Designing an antibody against the ribonuclease P protein

The target is the protein component of ribonuclease P from the Terrabacteria group of bacteria. In the cell it works with an RNA partner to trim precursor tRNAs. The sequence may be one domain of the full protein.

Target sequence: MRRVVKREHRILKNEQFQNIIKNGKLTKTPLCYGYFAPNELETLRVGVAVSKKIGNAVTRNKIKRQIKAIVRPYIKTHTGDFIIVAKKEINNSSFGDLVDAIAKIFDSNGD

The site is mostly helical. One part is rich in charge: Asp97, Asp100, Lys104 and Asp107, with Ala103 and Ser108 close by. Another offers apolar and aromatic surface: Ala69, Ile70, Pro73, Tyr74, Phe95 and Val99, bordered by Lys62, Gln66 and Arg72. Pro30, Thr77 and Ser94 add loop contacts.

The binder is an antibody Fv with a heavy chain (HC) and a light chain (LC). Residues are numbered sequentially along each chain, not by an antibody scheme.

Starting design: VH: EVQLQQSGPVLVKPGASVKISCKASGYTFTSHDMHWVRQSNGKSLEWIGRIDPSDGETSYKHNFKDKASLTVDKSSSTAYMELHSLTSEDSAVYYCARGSGYYWGQGTTLTVSS VL: QAVVTQESALTTSPGETVTLTCRSSTGAVTEDQLVNWVQEKPDHLFTGLIAGTFYRYPGVPARFSGSLIGDKAALTITGAQTEDEAIYFCALVHGLHSVFGGGTKLTVL

Every structure and outcome here is computed; nothing has been measured. Each candidate is compared with the running best, which at first is the starting design.

Candidate 1. What happens with leucine in place of HC Gly99, in CDR-H3, and glutamate in place of LC Asp32, in CDR-L1?
Result: a large predicted loss, so the running best stays. Before the change, HC Gly99 lightly touches target Asp97 and Asp100, while LC Asp32 forms salt bridges with target Arg72 and Lys76. The model cannot place the altered binder reliably, so the new contacts cannot be read. Leucine's apolar bulk may suit the two aspartates poorly, but the mutations are not separated.

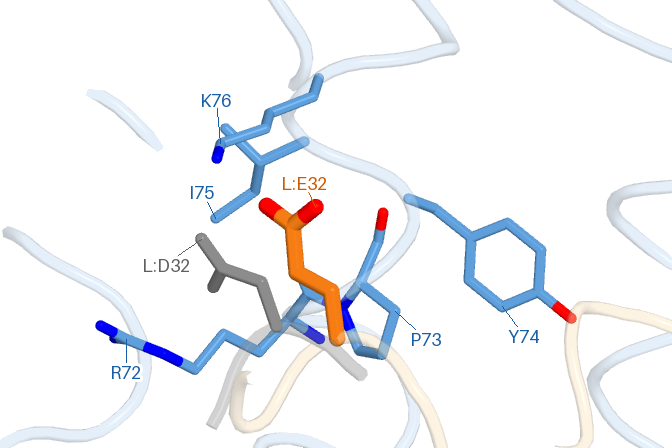
Glutamate in place of LC Asp32 laid onto the earlier design's pose, with the old side chain gray, the new one orange, and target Arg72, Pro73, Tyr74, Ile75 and Lys76 blue. Here and below, any dashes link polar atoms that lie close in one sampled model; the discussion ignores those that don't recur across predictions.

Candidate 2. What do tyrosine in place of HC Asp33, in CDR-H1, and arginine in place of HC Glu57, in CDR-H2, do together?
Result: a predicted gain, and this design becomes the running best. HC Asp33 pairs with target Lys104 but also sits near Asp100, which has the same charge. Tyr33 gives up the salt bridge and lies against Asp100, Ala103 and Lys104. A neutral aromatic probably suits this mixed-charge spot better. HC Arg57 only grazes Ser108, where Glu57 had no steady contact. Elsewhere, HC Arg50 now forms a salt bridge with Asp107 instead of crowding Lys104.

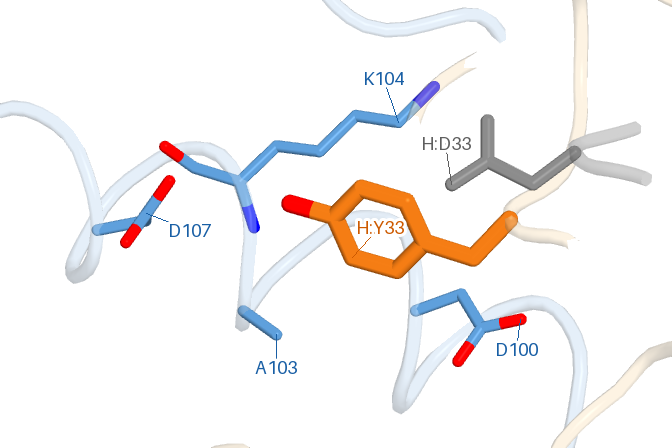
Tyrosine in place of HC Asp33, with target Asp100, Ala103, Lys104 and Asp107.

Candidate 3. How does the design respond to asparagine in place of HC Ser31, in CDR-H1, histidine in place of LC Gln33, in CDR-L1, and phenylalanine in place of LC Val93, in CDR-L3?
Result: the predicted effect is positive, and all three mutations are carried forward. HC Asn31 keeps the contact with target Pro30 that Ser31 had. LC position 33 has no steady target contact before or after. The clearest direct change is at LC Phe93, which reaches Pro73 where Val93 reached nothing steadily; its larger apolar surface may help. HC Ser54 also gains a hydrogen bond to Lys104.

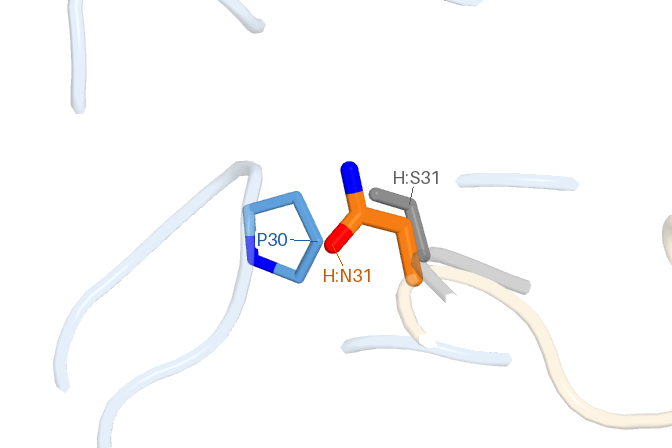
Asparagine in place of HC Ser31, with target Pro30.

Candidate 4. Can the design take arginine in place of HC Tyr33, in CDR-H1, with tryptophan in place of LC Gly52, in CDR-L2?
Result: a large predicted loss; the running best is unchanged. HC Tyr33 had rested against target Asp100 and Lys104 and hydrogen-bonded to Asp107, while LC Gly52 made slight contact with Phe95. No trustworthy placement emerges for the new side chains. Arginine would bring positive charge near Lys104, a possible cost, though the tryptophan could also be responsible.

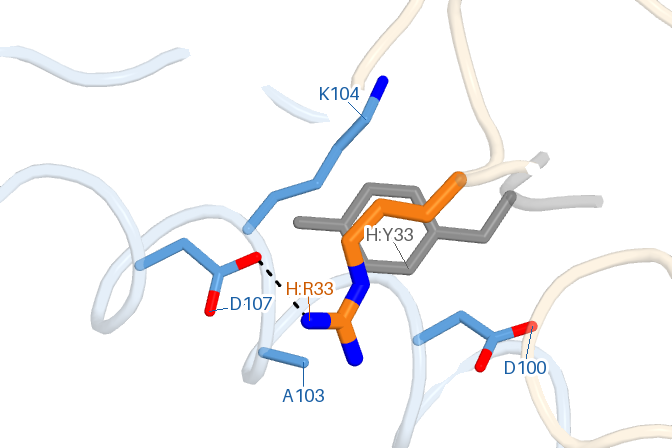
Arginine in place of HC Tyr33, with target Asp100, Ala103, Lys104 and Asp107.

Candidate 5. What follows from phenylalanine in place of HC Tyr33, in CDR-H1, threonine in place of HC Ser54, in CDR-H2, and aspartate in place of HC Gly99, in CDR-H3?
Result: no appreciable predicted change, and the running best stays. HC Phe33 loses Tyr33's hydrogen bond to target Asp107 but still lies against Asp100 and Lys104, adding Pro30 and Ala101. HC Thr54 loses the hydrogen bond to Lys104 and only grazes Pro30. HC Asp99 touches Asp97 despite their matching charges. Retained aromatic contact at position 33 may offset some of the losses.

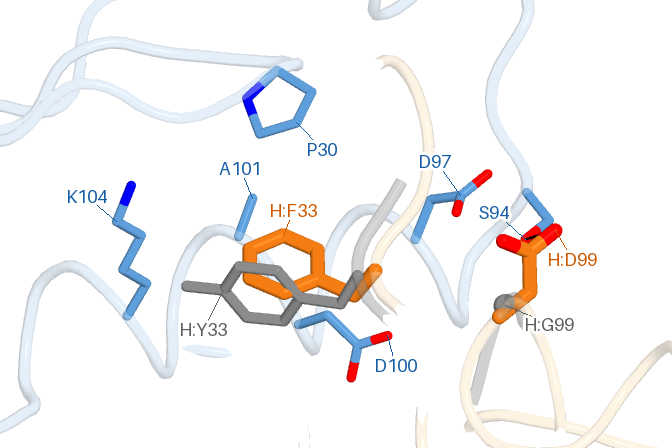
Phenylalanine in place of HC Tyr33 and aspartate in place of HC Gly99, the old binder laid onto the new pose, with target Pro30, Ser94, Asp97, Asp100, Ala101 and Lys104.

Candidate 6. What if serine takes the place of HC Gly99 and proline the place of LC Gly95, both in third CDR loops?
Result: a predicted gain; both mutations join the running best. HC Gly99 made only light contact with target Gly96, Asp97 and Asp100, whereas Ser99 hydrogen-bonds to Asp97. LC Pro95 turns a glancing touch on Pro73 and Tyr74 into firm contact. A small polar group beside an aspartate and an apolar ring beside Pro73 and Tyr74 both make chemical sense, but their shares are unknown. HC Tyr33 also reaches Ala103, while HC His32 loses its contact with Asp97.

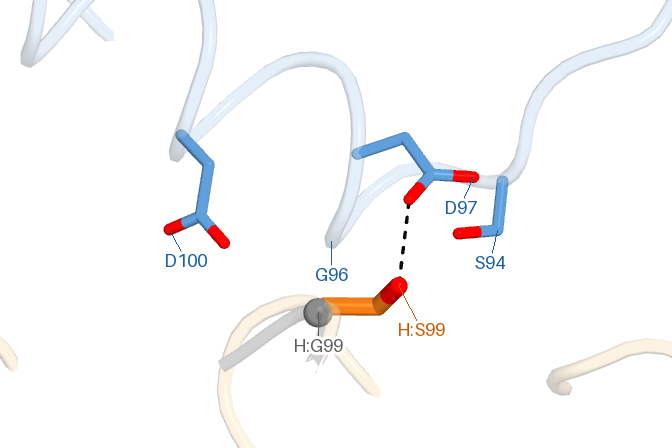
Serine in place of HC Gly99, with target Ser94, Gly96, Asp97 and Asp100.

Candidate 7. How does the design fare with tyrosine in place of HC Asn31, in CDR-H1, and valine in place of LC Ala51, a framework residue beside CDR-L2?
Result: a predicted loss, so neither mutation is kept. The direct contacts do not explain it: HC position 31 still meets target Pro30, and LC position 51 still meets Phe95. The losses lie elsewhere. HC His35 no longer lies against Asp100, and HC Arg57 loses its contact with Asp107, including a hydrogen bond to that residue's backbone.

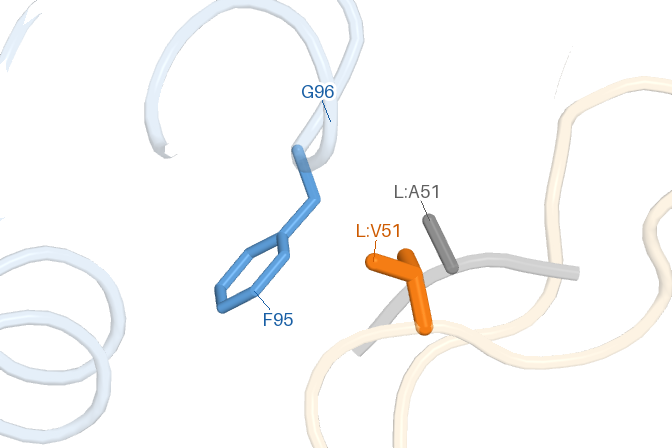
Valine in place of LC Ala51, with target Phe95 and Gly96.

Candidate 8. What does methionine in place of HC Ser100, in CDR-H3, do on its own?
Result: the predicted effect is negative, and the running best stands. HC Ser100 touches target Gly96 and hydrogen-bonds to Asp100 through both its side chain and its backbone. Met100 still touches Gly96 and adds Val99 and Asp100, but both hydrogen bonds are gone. Methionine's apolar side chain cannot replace the one serine's side chain made, a likely part of the cost.

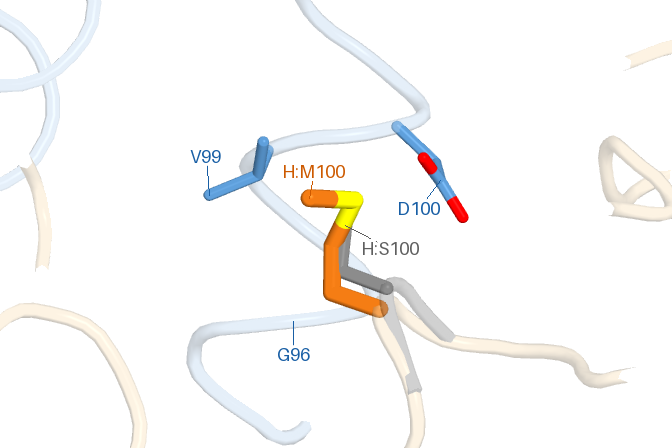
Methionine in place of HC Ser100, with target Gly96, Val99 and Asp100.

Candidate 9. What does tryptophan in place of LC Asp32, in CDR-L1, change by itself?
Result: a predicted gain, and the tryptophan enters the running best. LC Asp32 both touched target Arg72 and formed a salt bridge with it. Trp32 gives up the salt bridge but keeps the contact. A broad aromatic surface against arginine's positive charge can be favorable, and here it seems to more than repay the lost pairing.

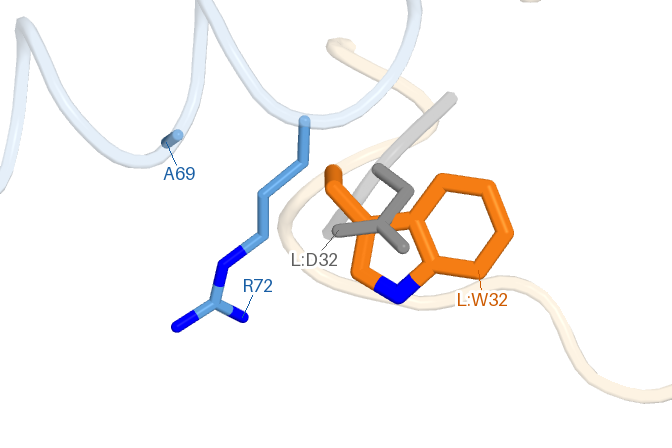
Tryptophan in place of LC Asp32, with target Ala69 and Arg72.

Candidate 10. What is the effect of threonine in place of LC Tyr55, in CDR-L2?
Result: a predicted loss; LC Tyr55 is retained. It lies against target Lys62, Gln66 and Phe95, while Thr55 only brushes Gln66. Threonine is smaller and has no aromatic ring, which probably explains much of the loss. A new hydrogen bond from HC Ser54 to Lys104 does not make up for it.

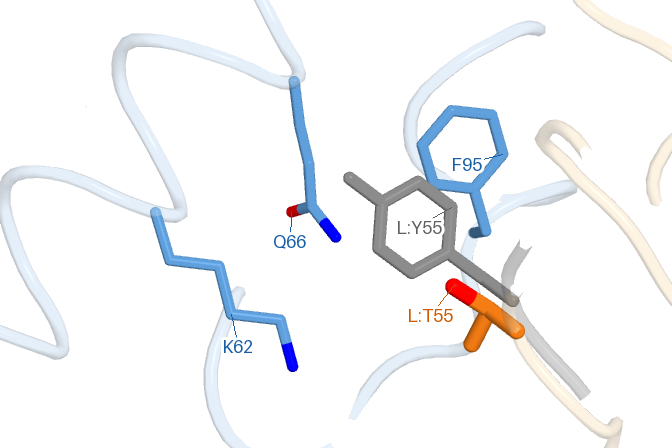
Threonine in place of LC Tyr55, with target Lys62, Gln66 and Phe95.

Candidate 11. Three CDR3 mutations come together: isoleucine in place of HC Ser99, tryptophan in place of LC Phe93 and glutamine in place of LC Pro95. How do they fare?
Result: a large predicted loss, and the running best is unchanged. HC Ile99 touches target Gly96 but loses the hydrogen bond to Asp97, which its apolar side chain cannot make. LC Trp93 keeps Pro73 but loses Tyr74 and Val99, and LC Gln95 has no steady contact. LC Leu96 picks up Pro73 and Tyr74, yet HC His35 loses its contacts with Asp100. No single mutation can be blamed.

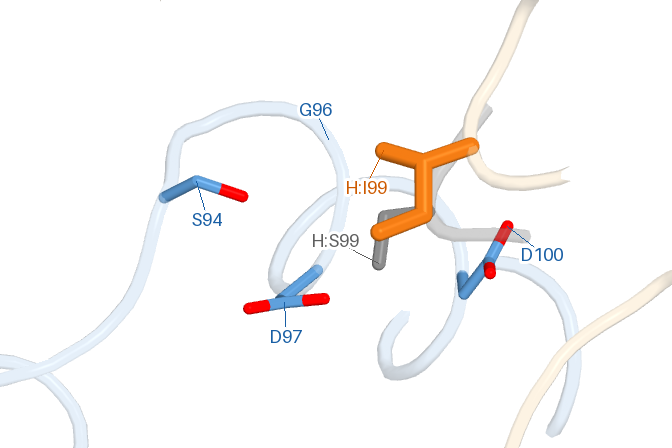
Isoleucine in place of HC Ser99, with target Ser94, Gly96, Asp97 and Asp100.

Candidate 12. What happens with alanine in place of HC Arg50, in CDR-H2, and tyrosine in place of LC Leu34, in CDR-L1?
Result: the predicted effect is strongly negative, so both original residues stay. HC Arg50 forms a salt bridge with target Asp107, and LC Leu34 sits against Ala69, Ile70 and Phe95. The altered binder has no dependable modelled position. Alanine has no charge to pair with Asp107, a plausible cost, but the tyrosine may matter as much.

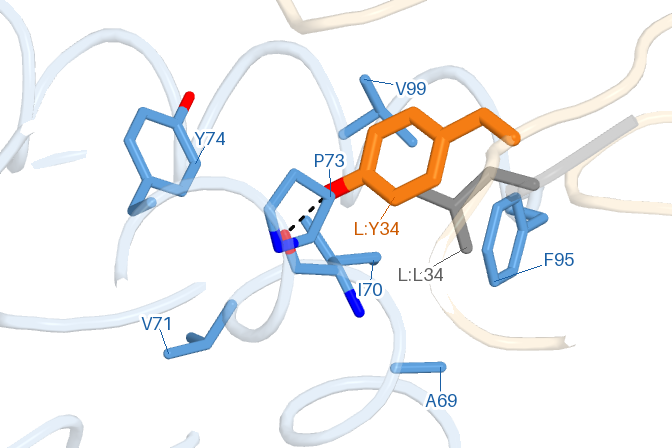
Tyrosine in place of LC Leu34, with target Ala69, Ile70, Val71, Pro73, Tyr74, Phe95 and Val99.

Candidate 13. Does the design accept tyrosine in place of HC Ser99, in CDR-H3, alongside isoleucine in place of LC Ala51, in the framework?
Result: a large predicted loss; the running best remains. HC Tyr99 loses the hydrogen bond to target Asp97 and merely skims Asp100. LC Ile51 keeps Phe95 and adds Gly96. Nearby, HC Arg98 loses its salt bridge with Asp97, and HC His35 its contacts with Asp100. Tyrosine's size may disturb this stretch, though the isoleucine could contribute.

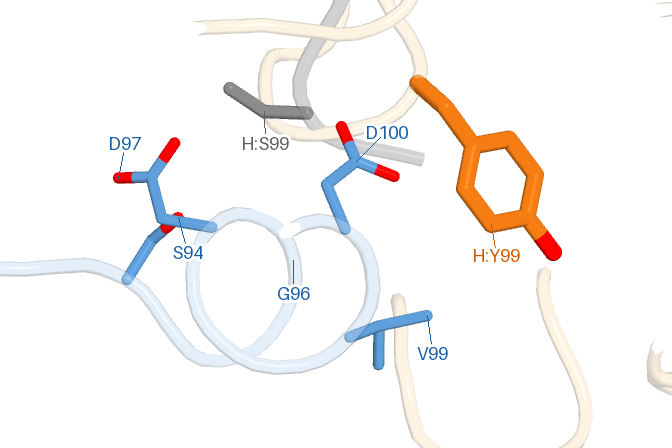
Tyrosine in place of HC Ser99, with target Ser94, Gly96, Asp97, Val99 and Asp100.

Candidate 14. What do tyrosine in place of LC Leu34, in CDR-L1, and methionine in place of LC Ala51, in the framework, do as a pair?
Result: a large predicted loss, with neither mutation kept. LC Leu34 meets target Ala69, Ile70 and Phe95; LC Ala51 also meets Phe95. The model gives no clear view of the replacements. Both are larger than the residues they replace, so crowding is possible but not shown.

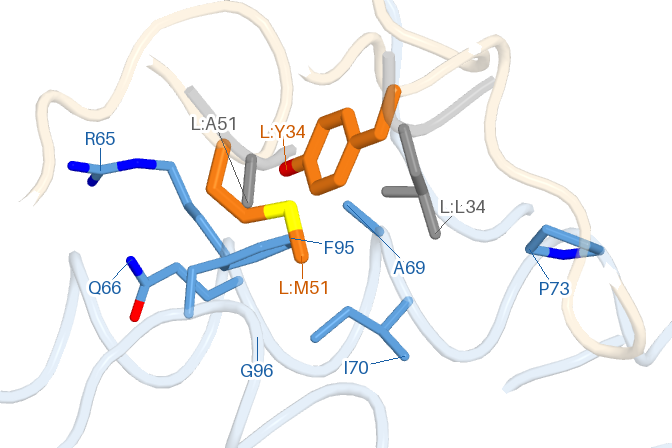
Tyrosine in place of LC Leu34 and methionine in place of LC Ala51, with target Arg65, Gln66, Ala69, Ile70, Pro73, Phe95 and Gly96.

Candidate 15. What if aspartate replaces HC Tyr33, in CDR-H1, and tryptophan replaces LC Tyr57, in CDR-L2?
Result: the predicted effect is strongly negative, and the running best holds. HC Tyr33 touches target Asp100, Ala103 and Lys104 and hydrogen-bonds to Asp107; Asp33 instead sits near Asp107 with the same negative charge, a likely penalty. LC Trp57 keeps the contacts with Ser94 and Gly96. HC Ser100 also loses its contact with Gly96 and its backbone hydrogen bond to Asp100.

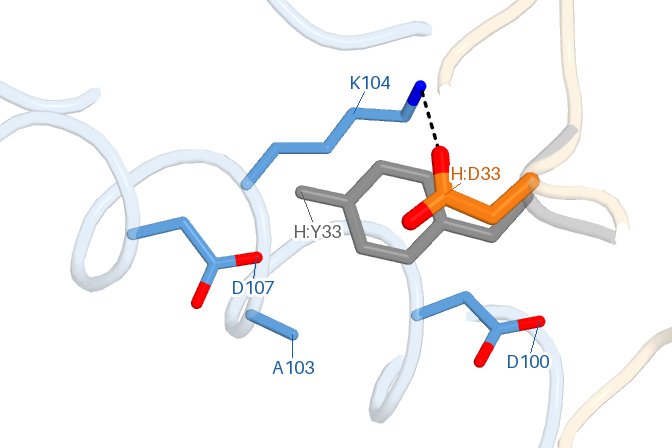
Aspartate in place of HC Tyr33, with target Asp100, Ala103, Lys104 and Asp107.

Candidate 16. How does the light chain tolerate valine in place of Ala51, in the framework, serine in place of Pro58, in CDR-L2, and alanine in place of Pro95, in CDR-L3?
Result: a large predicted loss; none of the three is adopted. LC Val51 still meets target Phe95, and LC Ser58 loses only a faint touch on Ser94. LC Pro95 had lain against Pro73 and Tyr74, but Ala95 just grazes Pro73 and Thr77. Its smaller apolar surface may be part of the cost. LC Leu34 also loses Ala69 and Phe95.

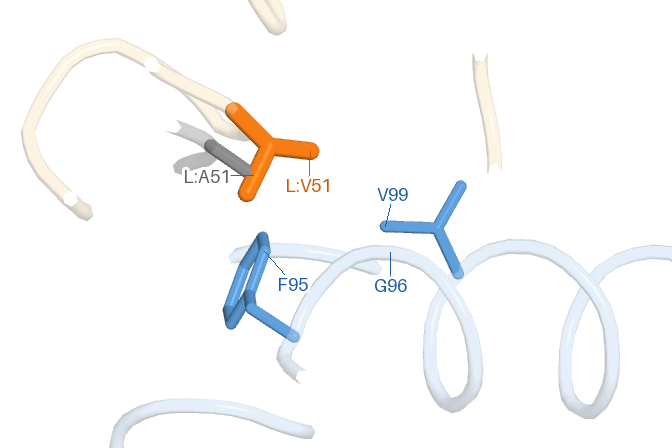
Valine in place of LC Ala51, with target Phe95, Gly96 and Val99.

Candidate 17. What does tyrosine in place of HC Arg50, in CDR-H2, do alone?
Result: a large predicted loss, so HC Arg50 stays. Its salt bridge with target Asp107 becomes a hydrogen bond from Tyr50. Neutral tyrosine cannot supply the charge pairing, which probably matters here. HC Ser100 also loses its hydrogen bond to the backbone of Gly96 and the one its own backbone made to Asp100.

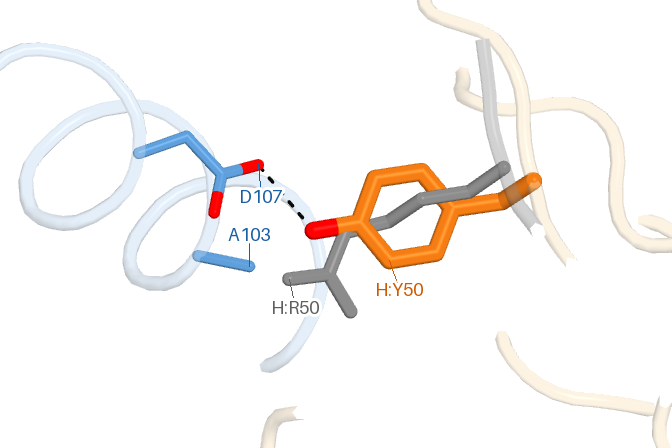
Tyrosine in place of HC Arg50, with target Ala103 and Asp107.

The overall best is the design from candidate 9, with a large predicted gain over the start and a confidently modelled interface.

Final design: VH: EVQLQQSGPVLVKPGASVKISCKASGYTFTNHYMHWVRQSNGKSLEWIGRIDPSDGRTSYKHNFKDKASLTVDKSSSTAYMELHSLTSEDSAVYYCARSSGYYWGQGTTLTVSS VL: QAVVTQESALTTSPGETVTLTCRSSTGAVTEWHLVNWVQEKPDHLFTGLIAGTFYRYPGVPARFSGSLIGDKAALTITGAQTEDEAIYFCALFHPLHSVFGGGTKLTVL

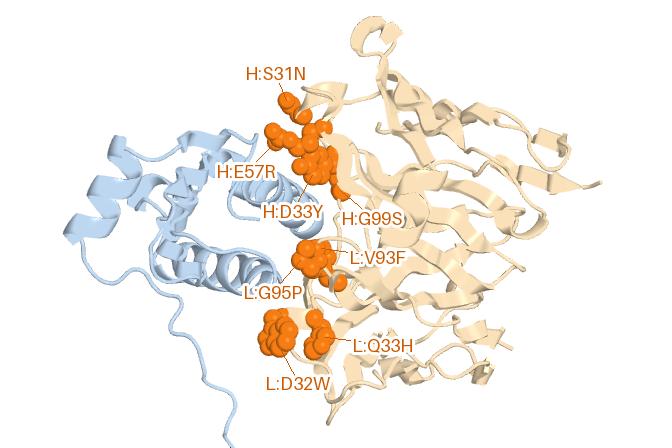
The whole final complex, with the target pale blue, the binder pale orange, and the side chains that differ from the start shown as orange spheres.

What this target wants from a binder

On the heavy-chain side, the predictions favor matching the target's charges. HC Arg50 pairs with Asp107, and replacing it with tyrosine alone is costly. HC Arg98 pairs with Asp97 and HC Asp52 with Lys104, though neither was varied. At HC 33 they favor a neutral aromatic: tyrosine serves well and phenylalanine holds up in a mixed change, while aspartate and arginine appear only in losing combinations.

Small polar residues suit the tip of CDR-H3. Methionine alone is unfavorable at HC 100, where serine hydrogen-bonds to Asp100. Serine at HC 99 reaches Asp97, while leucine, isoleucine and tyrosine there all accompany large losses, always with other mutations.

On the light-chain side, the predictions favor aromatic and apolar surface: tryptophan at 32 against Arg72, tyrosine at 55 over Lys62, Gln66 and Phe95, and, less certainly, phenylalanine at 93 and proline at 95 near Pro73 and Tyr74. Leucine at 34 and alanine at 51 are best left alone, since every change tried there came with a loss, though never in isolation.

The main things to avoid are negative charge at HC 33, bulk at HC 99, and trading away the HC Arg50 salt bridge.